# Antibody variants against a PepSY domain-containing protein

The starting design is an antibody Fv modelled against a PepSY domain-containing protein from Betaproteobacteria. Every structure and binding effect here comes from computation, not experiment.

Target: MNVFAKLLCATLLVASNLAWANLTRDDAAAVAQRASGGRVLSVEKSESSSQPVWRVKVVTAAGEVRVIQVDVATGQVR

Starting design: VH: QVQLQESGPGLVKPSQTLSLTCSFSGFSFSSKLYLVGWIRQPSGKGLEWLAHINGRGRTSYNPSLKSRLTISKDTSKNQVSLKITSVTAADTAVYFCARIFVGLNDFESWGQGTLVTVSS VL: DIQMTQSTSSLSASVGDRVTITCRASQSISDYLNWYQQKPGKAVKLLIYWASRLGSGVPSRFSGSGSGTDYTLTISSLQQEDFATYFCQQGSFSPLTFGQGTKLEIK

Modelled complex:
């Protein structure tokens, strides 16, 4: 099995995963709620050329409003 | 209720391939929020993350072991499998599977573990 | 790779004591620090995630704190069932890595 065959398979997997892997608004809300323990007030998508994020506003039990950034592709909290 | 359970051979001879299966229930593996992964613990030692996979088949491997590891899934059976090739005594450990929540990469729910011994 | 160091491998304490376990990362992990409890023959349990968030069903005597490279797990009043081994783990960088553990033993 040659390098080109492996590269082609990897390219197809990456393209497929990108289309499937992007988190929806509801996914991002779930991530932020779990991370903060708070109640979700709003979800806005903030797109940069390199790392788009969901900006999720939450209110904590103490009444503090926080913005949790959730990576659109990976779901990682930043 | 989320449950995960490991199954494996118990005893494997050196140079053979170790095969492990994680059977789980209580969550949708097609969800983008969860990964299933493998962690091992040699006797009296720390925990070492090996690999994880999501419901669409995206894999991630510990680079120190990547050449010997293959993780795969069967979503219809709620199973995730791990193969480790060319095993040595250093691969003797308790093997755990766990569900990972993607946001903070915490191992949220664990199986009870299965002991695998590599011995001639 | 991010090395996670728990400076104390074993700690003796009595029921009712306040216990603190420390964990240090080899570089900043931005609060991506999780704590686990392990007892022989049982599944590992998540205690604390994102440095200070309490895991589901975890008693409030457990708390987490710290930032950057230095993190702590505190048990405010030790109970009989808390004698176990405790691990920290970072979730910021691949590969995901664990501390070597701190065994909490009855005095």
């Amino acid at each position: 099995m040659n390098v080109f065959a492996k590269l082609l398979c990897a390219t197809l997997l990456v393209a497929s995963n990108l289309a499937w892997a992007n988190l929806t608004r509801d996914d991002a809300a779930a991530v932020a709620q779990r991370a903060s323990g708070g109640r979700v007030l709003s979800v806005e998508k903030s797109e940069s050329s390199s790392q788009p994020v969901w900006r999720v506003k939450v209110v904590t039990a103490a009444g503090e409003v926080r913005v949790i950034q959730v990576d659109v592709a990976t779901g990682q909290v930043r | 209720q989320v449950q995960l359970q490991e199954s494996g051979p118990g005893l494997v001879k050196p140079s053979q391939t170790l095969s492990l299966t994680c059977s789980f229930s209580g969550f949708s593996f097609s969800s983008k929020l969860y990964l299933v992964g493998w962690i091992r613990q040699p006797s009296g030692k720390g925990l070492e993350w090996l690999a994880h996979i999501n419901g669409r088949g995206r894999t991630s491997y510990n680079p120190s072991l990547k050449s010997r590891l293959t993780i795969s899934k069967d979503t219809s059976k709620n199973q995730v499998s791990l193969k480790i090739t060319s095993v040595t005594a250093a691969d003797t450990a308790v093997y755990f599977c766990a569900r990972i929540f993607v946001g903070l990469n915490d191992f949220e729910s664990w199986g009870q573990g299965t002991l695998v011994t590599v011995s001639s | 790779d991010i090395q996670m160091t728990q400076s104390t491998s074993s700690l003796s304490a009595s029921v009712g004591d306040r216990v603190t376990i420390t964990c240090r990362a080899s570089q900043s992990i931005s609060d991506y620090l999780n704590w686990y409890q392990q007892k022989p023959g049982k599944a590992v349990k998540l205690l604390i995630y994102w440095a200070s968030r309490l895991g589901s069903g975890v008693p409030s005597r457990f708390s987490g704190s710290g930032s950057g490279t230095d993190y702590t797990l505190t048990i405010s009043s030790l109970q009989q069932e808390d004698f176990a081994t405790y691990f920290c783990q970072q979730g910021s960088f691949s590969p995901l890595t664990f501390g070597q553990g701190t065994k909490l033993e009855i005095k």

HC and LC mark the binder's heavy and light chains, each numbered sequentially. CDR-H3 spans a target helix and strand: HC F101 rests on helix residues V31 and R34, HC D106 forms a salt bridge with R34, and HC G103 pairs backbones with strand residue V77. LC Y32 and W50 also meet that strand, while HC R56 lies against target W20. Each variant is built on the incumbent, the best design so far.

1. Q: I need a binder at least as good as the start. Does HC N54R clear that bar? A: Yes, it is predicted to surpass it, and becomes the incumbent. In CDR-H2, asparagine only grazes target W20. Arginine hydrogen-bonds to the target backbone at A21 and A73, suggesting that its reach and donor groups help.

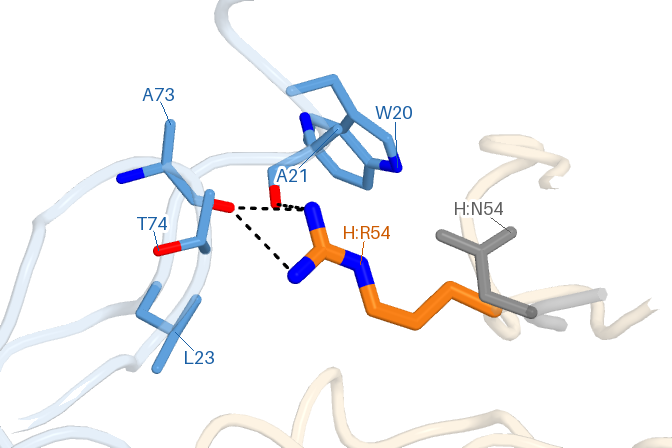
HC N54R, old side chain gray and new orange, with target W20, A21, L23, A73 and T74 in blue. Each close-up shows one of several predicted models, with close polar atoms joined by dashes; the description keeps to bonds found in a majority of the models.

2. Q: Is HC L104N positive, negative or null for affinity? A: Negative, by prediction. This CDR-H3 leucine nestles against target R34 and A35, whereas asparagine just brushes R34. A small polar group probably covers this part of the helix poorly.

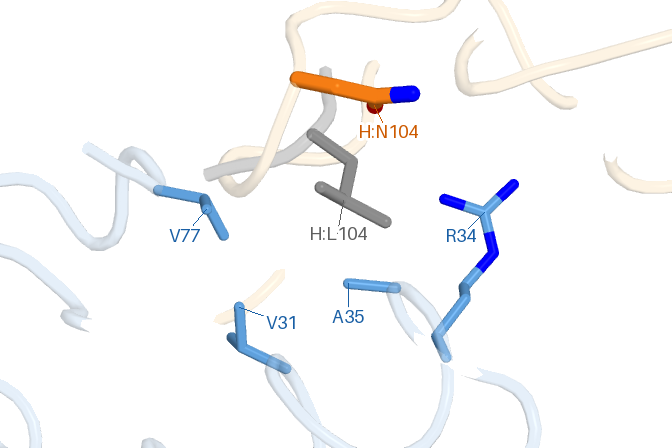
HC L104N with target V31, R34, A35 and V77.

3. Q: Would I regret ordering HC R54F? A: Probably; modelled binding gets worse. Phenylalanine loses both bonds to the target backbone and only skims T74. Bulk alone seems no substitute for hydrogen-bond donors.

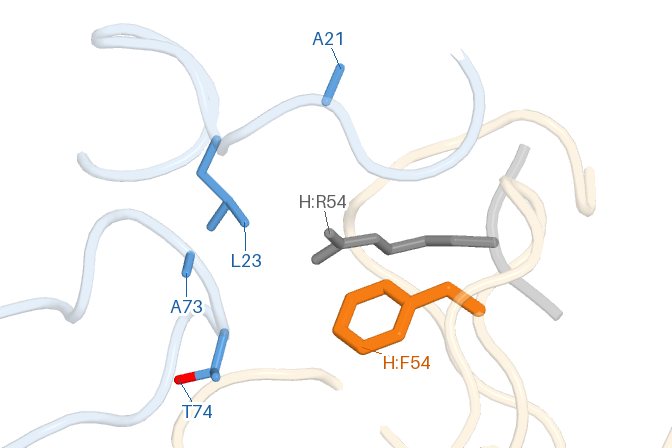
HC R54F with target A21, L23, A73 and T74.

4. Q: Does HC K32E+V102H at least match the incumbent? A: No, it is predicted to fall short. Glutamate gives up lysine's hydrogen bonds to the target backbone at W20 and N22, and sits near the like-charged D27. Histidine adds a bond to the backbone of target T74. The charge reversal is a plausible culprit, but neither mutation is tested alone.

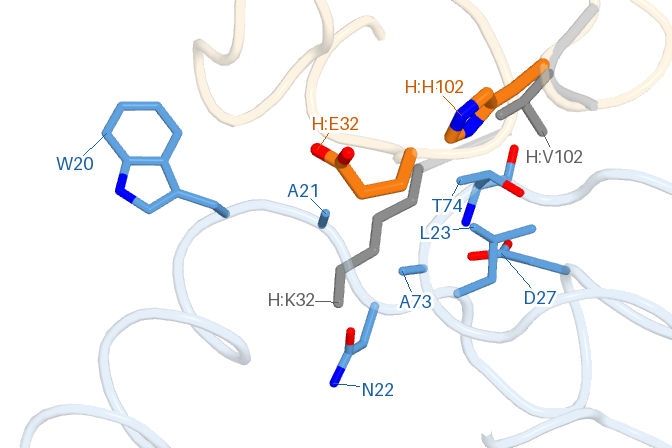
HC K32E+V102H with target residues including W20, N22, D27 and T74.

5. Q: How does HC L104W + LC R53Q rate for affinity? A: Negative, the model suggests. Tryptophan keeps leucine's contacts and adds target V77, but glutamine loses arginine's hydrogen bond to the target R34 backbone and most of its contact with A35. Either that loss or the larger ring could be responsible.

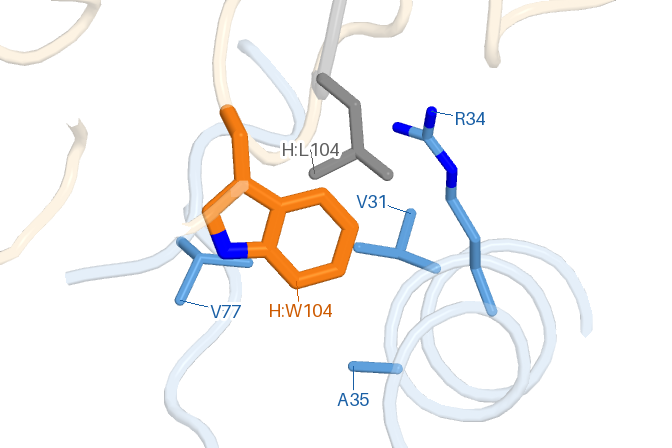
HC L104W with target V31, R34, A35 and V77.

6. Q: Is LC Y49N an order I'd regret? A: Not really; predicted binding is about unchanged, and the incumbent stays. Both side chains lie against target R34, so this framework position appears not to need a ring.

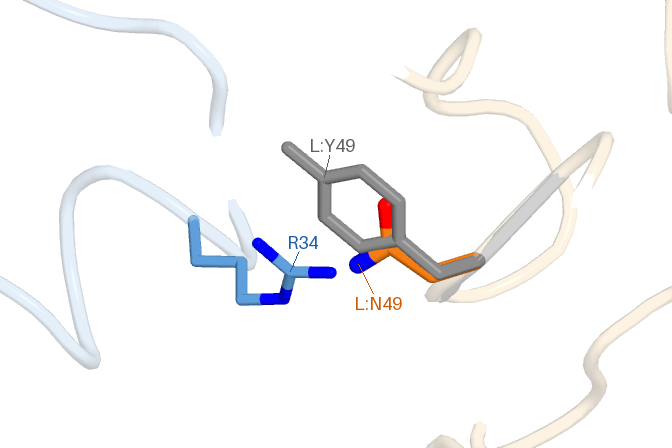
LC Y49N beside target R34, with the old binder overlaid on the new pose.

7. Q: Does HC E108D + LC S92Y meet the incumbent's standard? A: Yes, it roughly matches it in the model, but is not carried forward. The shorter acid keeps the salt bridge to target R34. In CDR-L3, tyrosine trades a backbone hydrogen bond to target Q76 for packing against it.

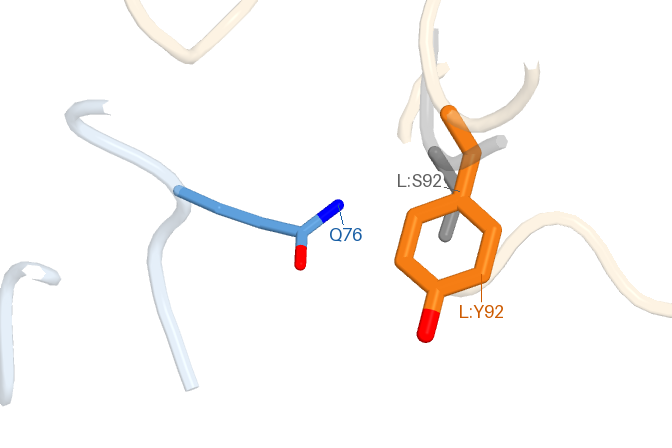
LC S92Y with target Q76.

8. Q: Positive, negative or null for affinity: HC R54T? A: Negative, as computed. Threonine settles against target A19, apparently too short to reproduce arginine's backbone bonds. The pose shifts, and HC E108 loses its salt bridge to target R34.

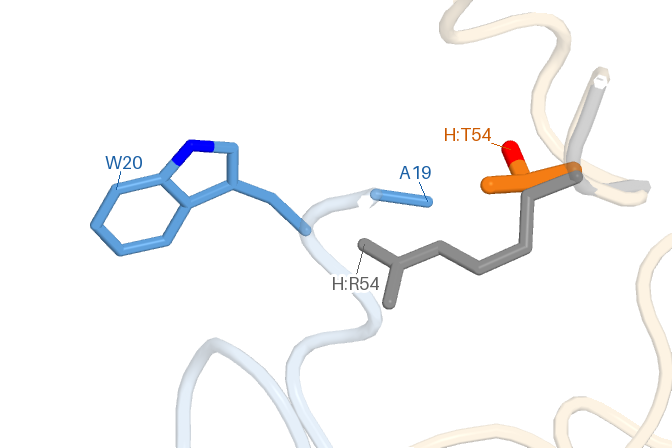
HC R54T near target A19 and W20, with the old binder overlaid on the new pose.

9. Q: Would I be sorry to order HC L33G + LC R53K? A: Probably; expected binding weakens. Glycine's backbone bonds to target D27, but leucine's packing against D27 and A30 disappears. Lysine preserves arginine's charge without its bond to the target R34 backbone. Either loss could matter.

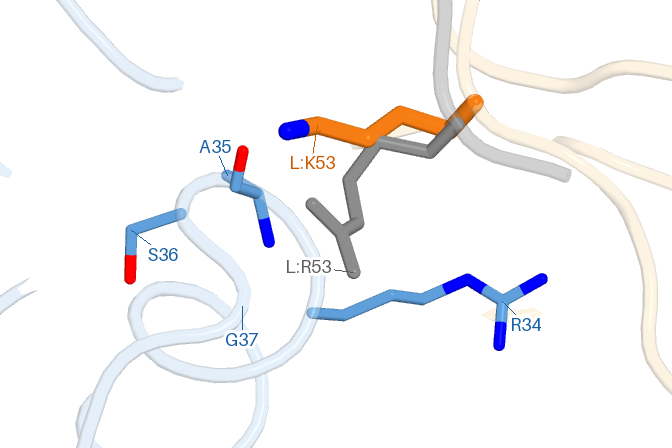
LC R53K with target R34, A35, S36 and G37.

10. Q: Does LC G91E clear the incumbent's bar? A: No, it is predicted to fall far short. Glycine makes only glancing contact with target Q76, and the variant cannot be placed reliably. CDR-L3 may lack room for a charged side chain here, though the contacts cannot establish that.

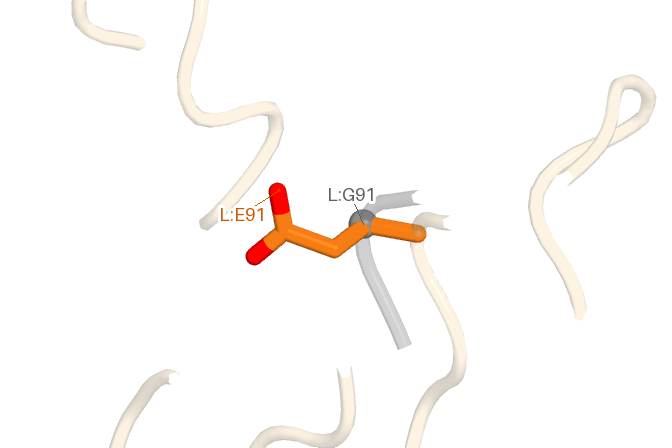
LC G91E, with no target residue close enough to draw.

11. Q: How does HC E108D + LC Y49E rate for affinity? A: Positive, by prediction, making it the new incumbent. Glutamate replaces tyrosine's packing against target R34 with a salt bridge, while aspartate retains the existing one. HC K32 also gains a salt bridge to target D27. Given the ties in variants 6 and 7, the added negative charge is the likelier cause, although it is not isolated.

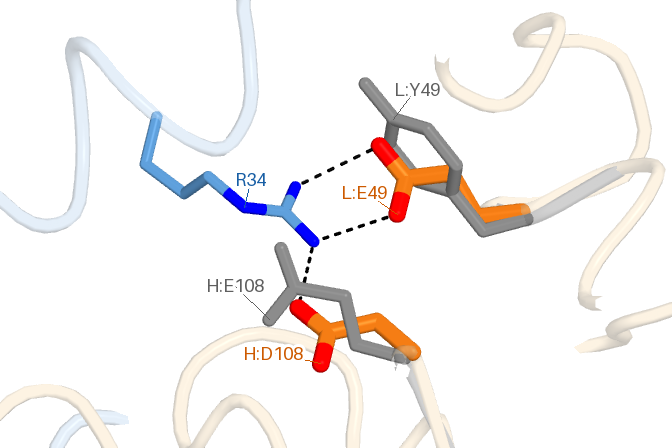
HC E108D + LC Y49E around target R34, with the old binder overlaid on the new pose.

12. Q: Would I regret ordering LC S92D? A: Not really; computed binding hardly moves, and the incumbent stands. Serine and aspartate both merely brush target Q76, so the charge seems to have little to engage.

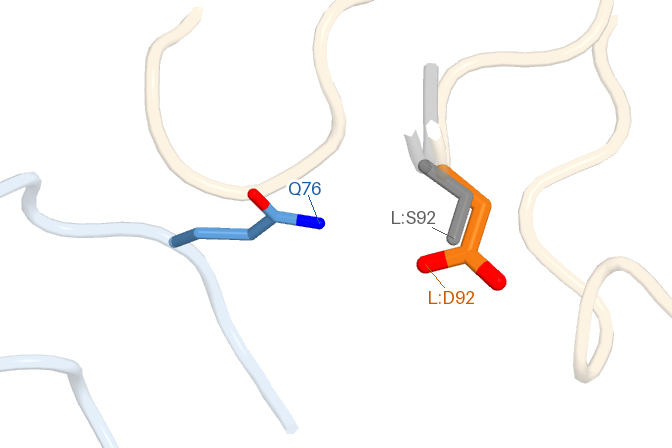
LC S92D with target Q76.

13. Q: Is HC V102N + LC Y32D at least as good as the incumbent? A: No, it falls far below in the model. Asparagine exchanges valine's contact with target G75 for a bond to the T74 backbone. Aspartate loses tyrosine's packing along target Q76 and V77 and its bond to the V77 backbone. Together they probably loosen the hold on the strand.

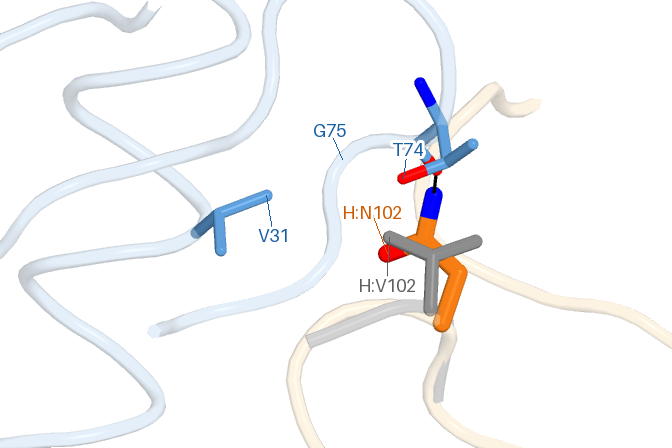
HC V102N with target V31, T74 and G75.

14. Q: Is HC L35R + LC F93S positive, negative or null for affinity? A: Positive, as modelled, and it becomes the incumbent. Neither original residue touches the target consistently. Arginine just reaches target T74, and serine makes no steady contact, so the contacts leave this gain unexplained.

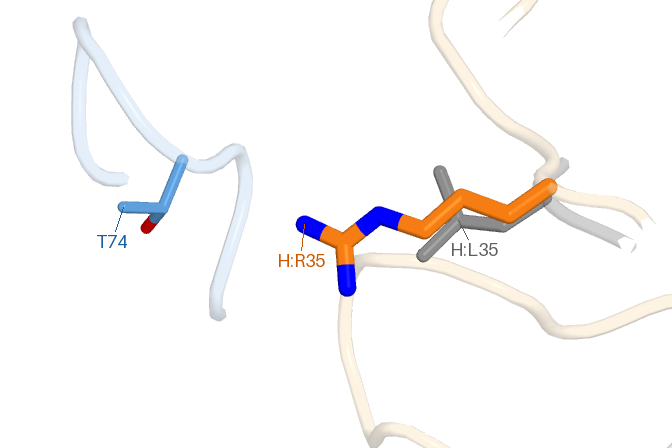
HC L35R with target T74.

15. Q: Is HC F101M something I'd regret ordering? A: Probably; predicted binding gets far worse. Phenylalanine covers target V31, R34 and A35, while the methionine variant has no dependable pose. Both are hydrophobic, which suggests that the ring's broad, rigid shape matters.

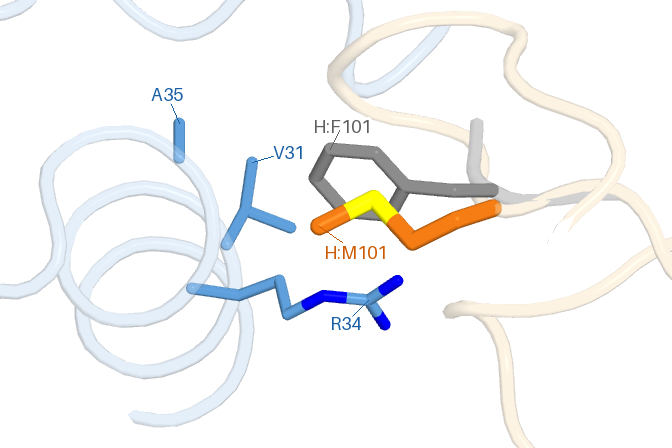
HC F101M with target V31, R34 and A35.

16. Q: Does HC R56M + LC E49Q measure up to the incumbent? A: No, it is expected to fall short. Methionine still rests on target W20, but neutral glutamine gives up the salt bridge to target R34. That loss fits the reading of variant 11, though methionine may share the blame.

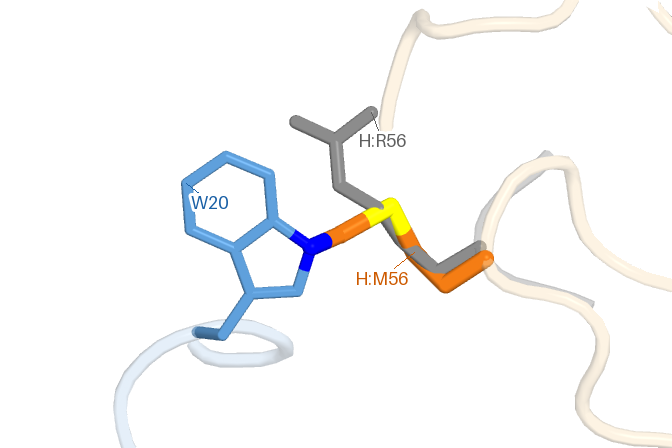
HC R56M with target W20.

The best design overall is variant 14, carrying HC L35R+N54R+E108D and LC Y49E+F93S. Its predicted binding is far better than the start's, and its interface is modelled with confidence.

Final design: VH: QVQLQESGPGLVKPSQTLSLTCSFSGFSFSSKLYRVGWIRQPSGKGLEWLAHIRGRGRTSYNPSLKSRLTISKDTSKNQVSLKITSVTAADTAVYFCARIFVGLNDFDSWGQGTLVTVSS VL: DIQMTQSTSSLSASVGDRVTITCRASQSISDYLNWYQQKPGKAVKLLIEWASRLGSGVPSRFSGSGSGTDYTLTISSLQQEDFATYFCQQGSSSPLTFGQGTKLEIK

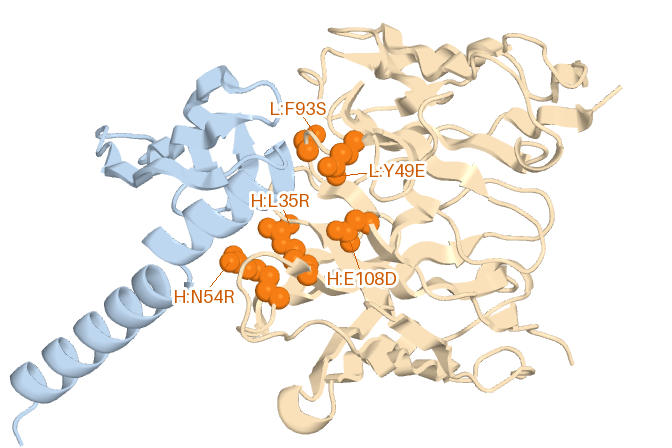
The final complex, target pale blue and binder pale orange, with side chains that differ from the start as orange spheres.

What does this target want from a binder? On its helix, the predictions favor an aromatic ring at HC 101, with leucines nearby at HC 33 and 104. They also favor acids around target R34, supplied by HC D106, LC E49 and either aspartate or glutamate at HC 108.

Along the target strand, the favored design combines backbone pairing by HC G103 with packing by HC V102, LC Y32 and LC W50. Exposed target backbone elsewhere appears to suit long hydrogen-bond donors, most clearly HC R54. The case for HC K32 and LC R53 rests on paired mutations, and HC R35 and LC S93 are likewise favored only as a pair. LC 92 tolerates varied side chains.

The predictions argue most strongly against methionine at HC 101, glutamate in place of LC G91, and small polar replacements at HC 102 and LC 32 together. They also discourage trading HC R54 for a short or aromatic side chain, or HC L104 for asparagine.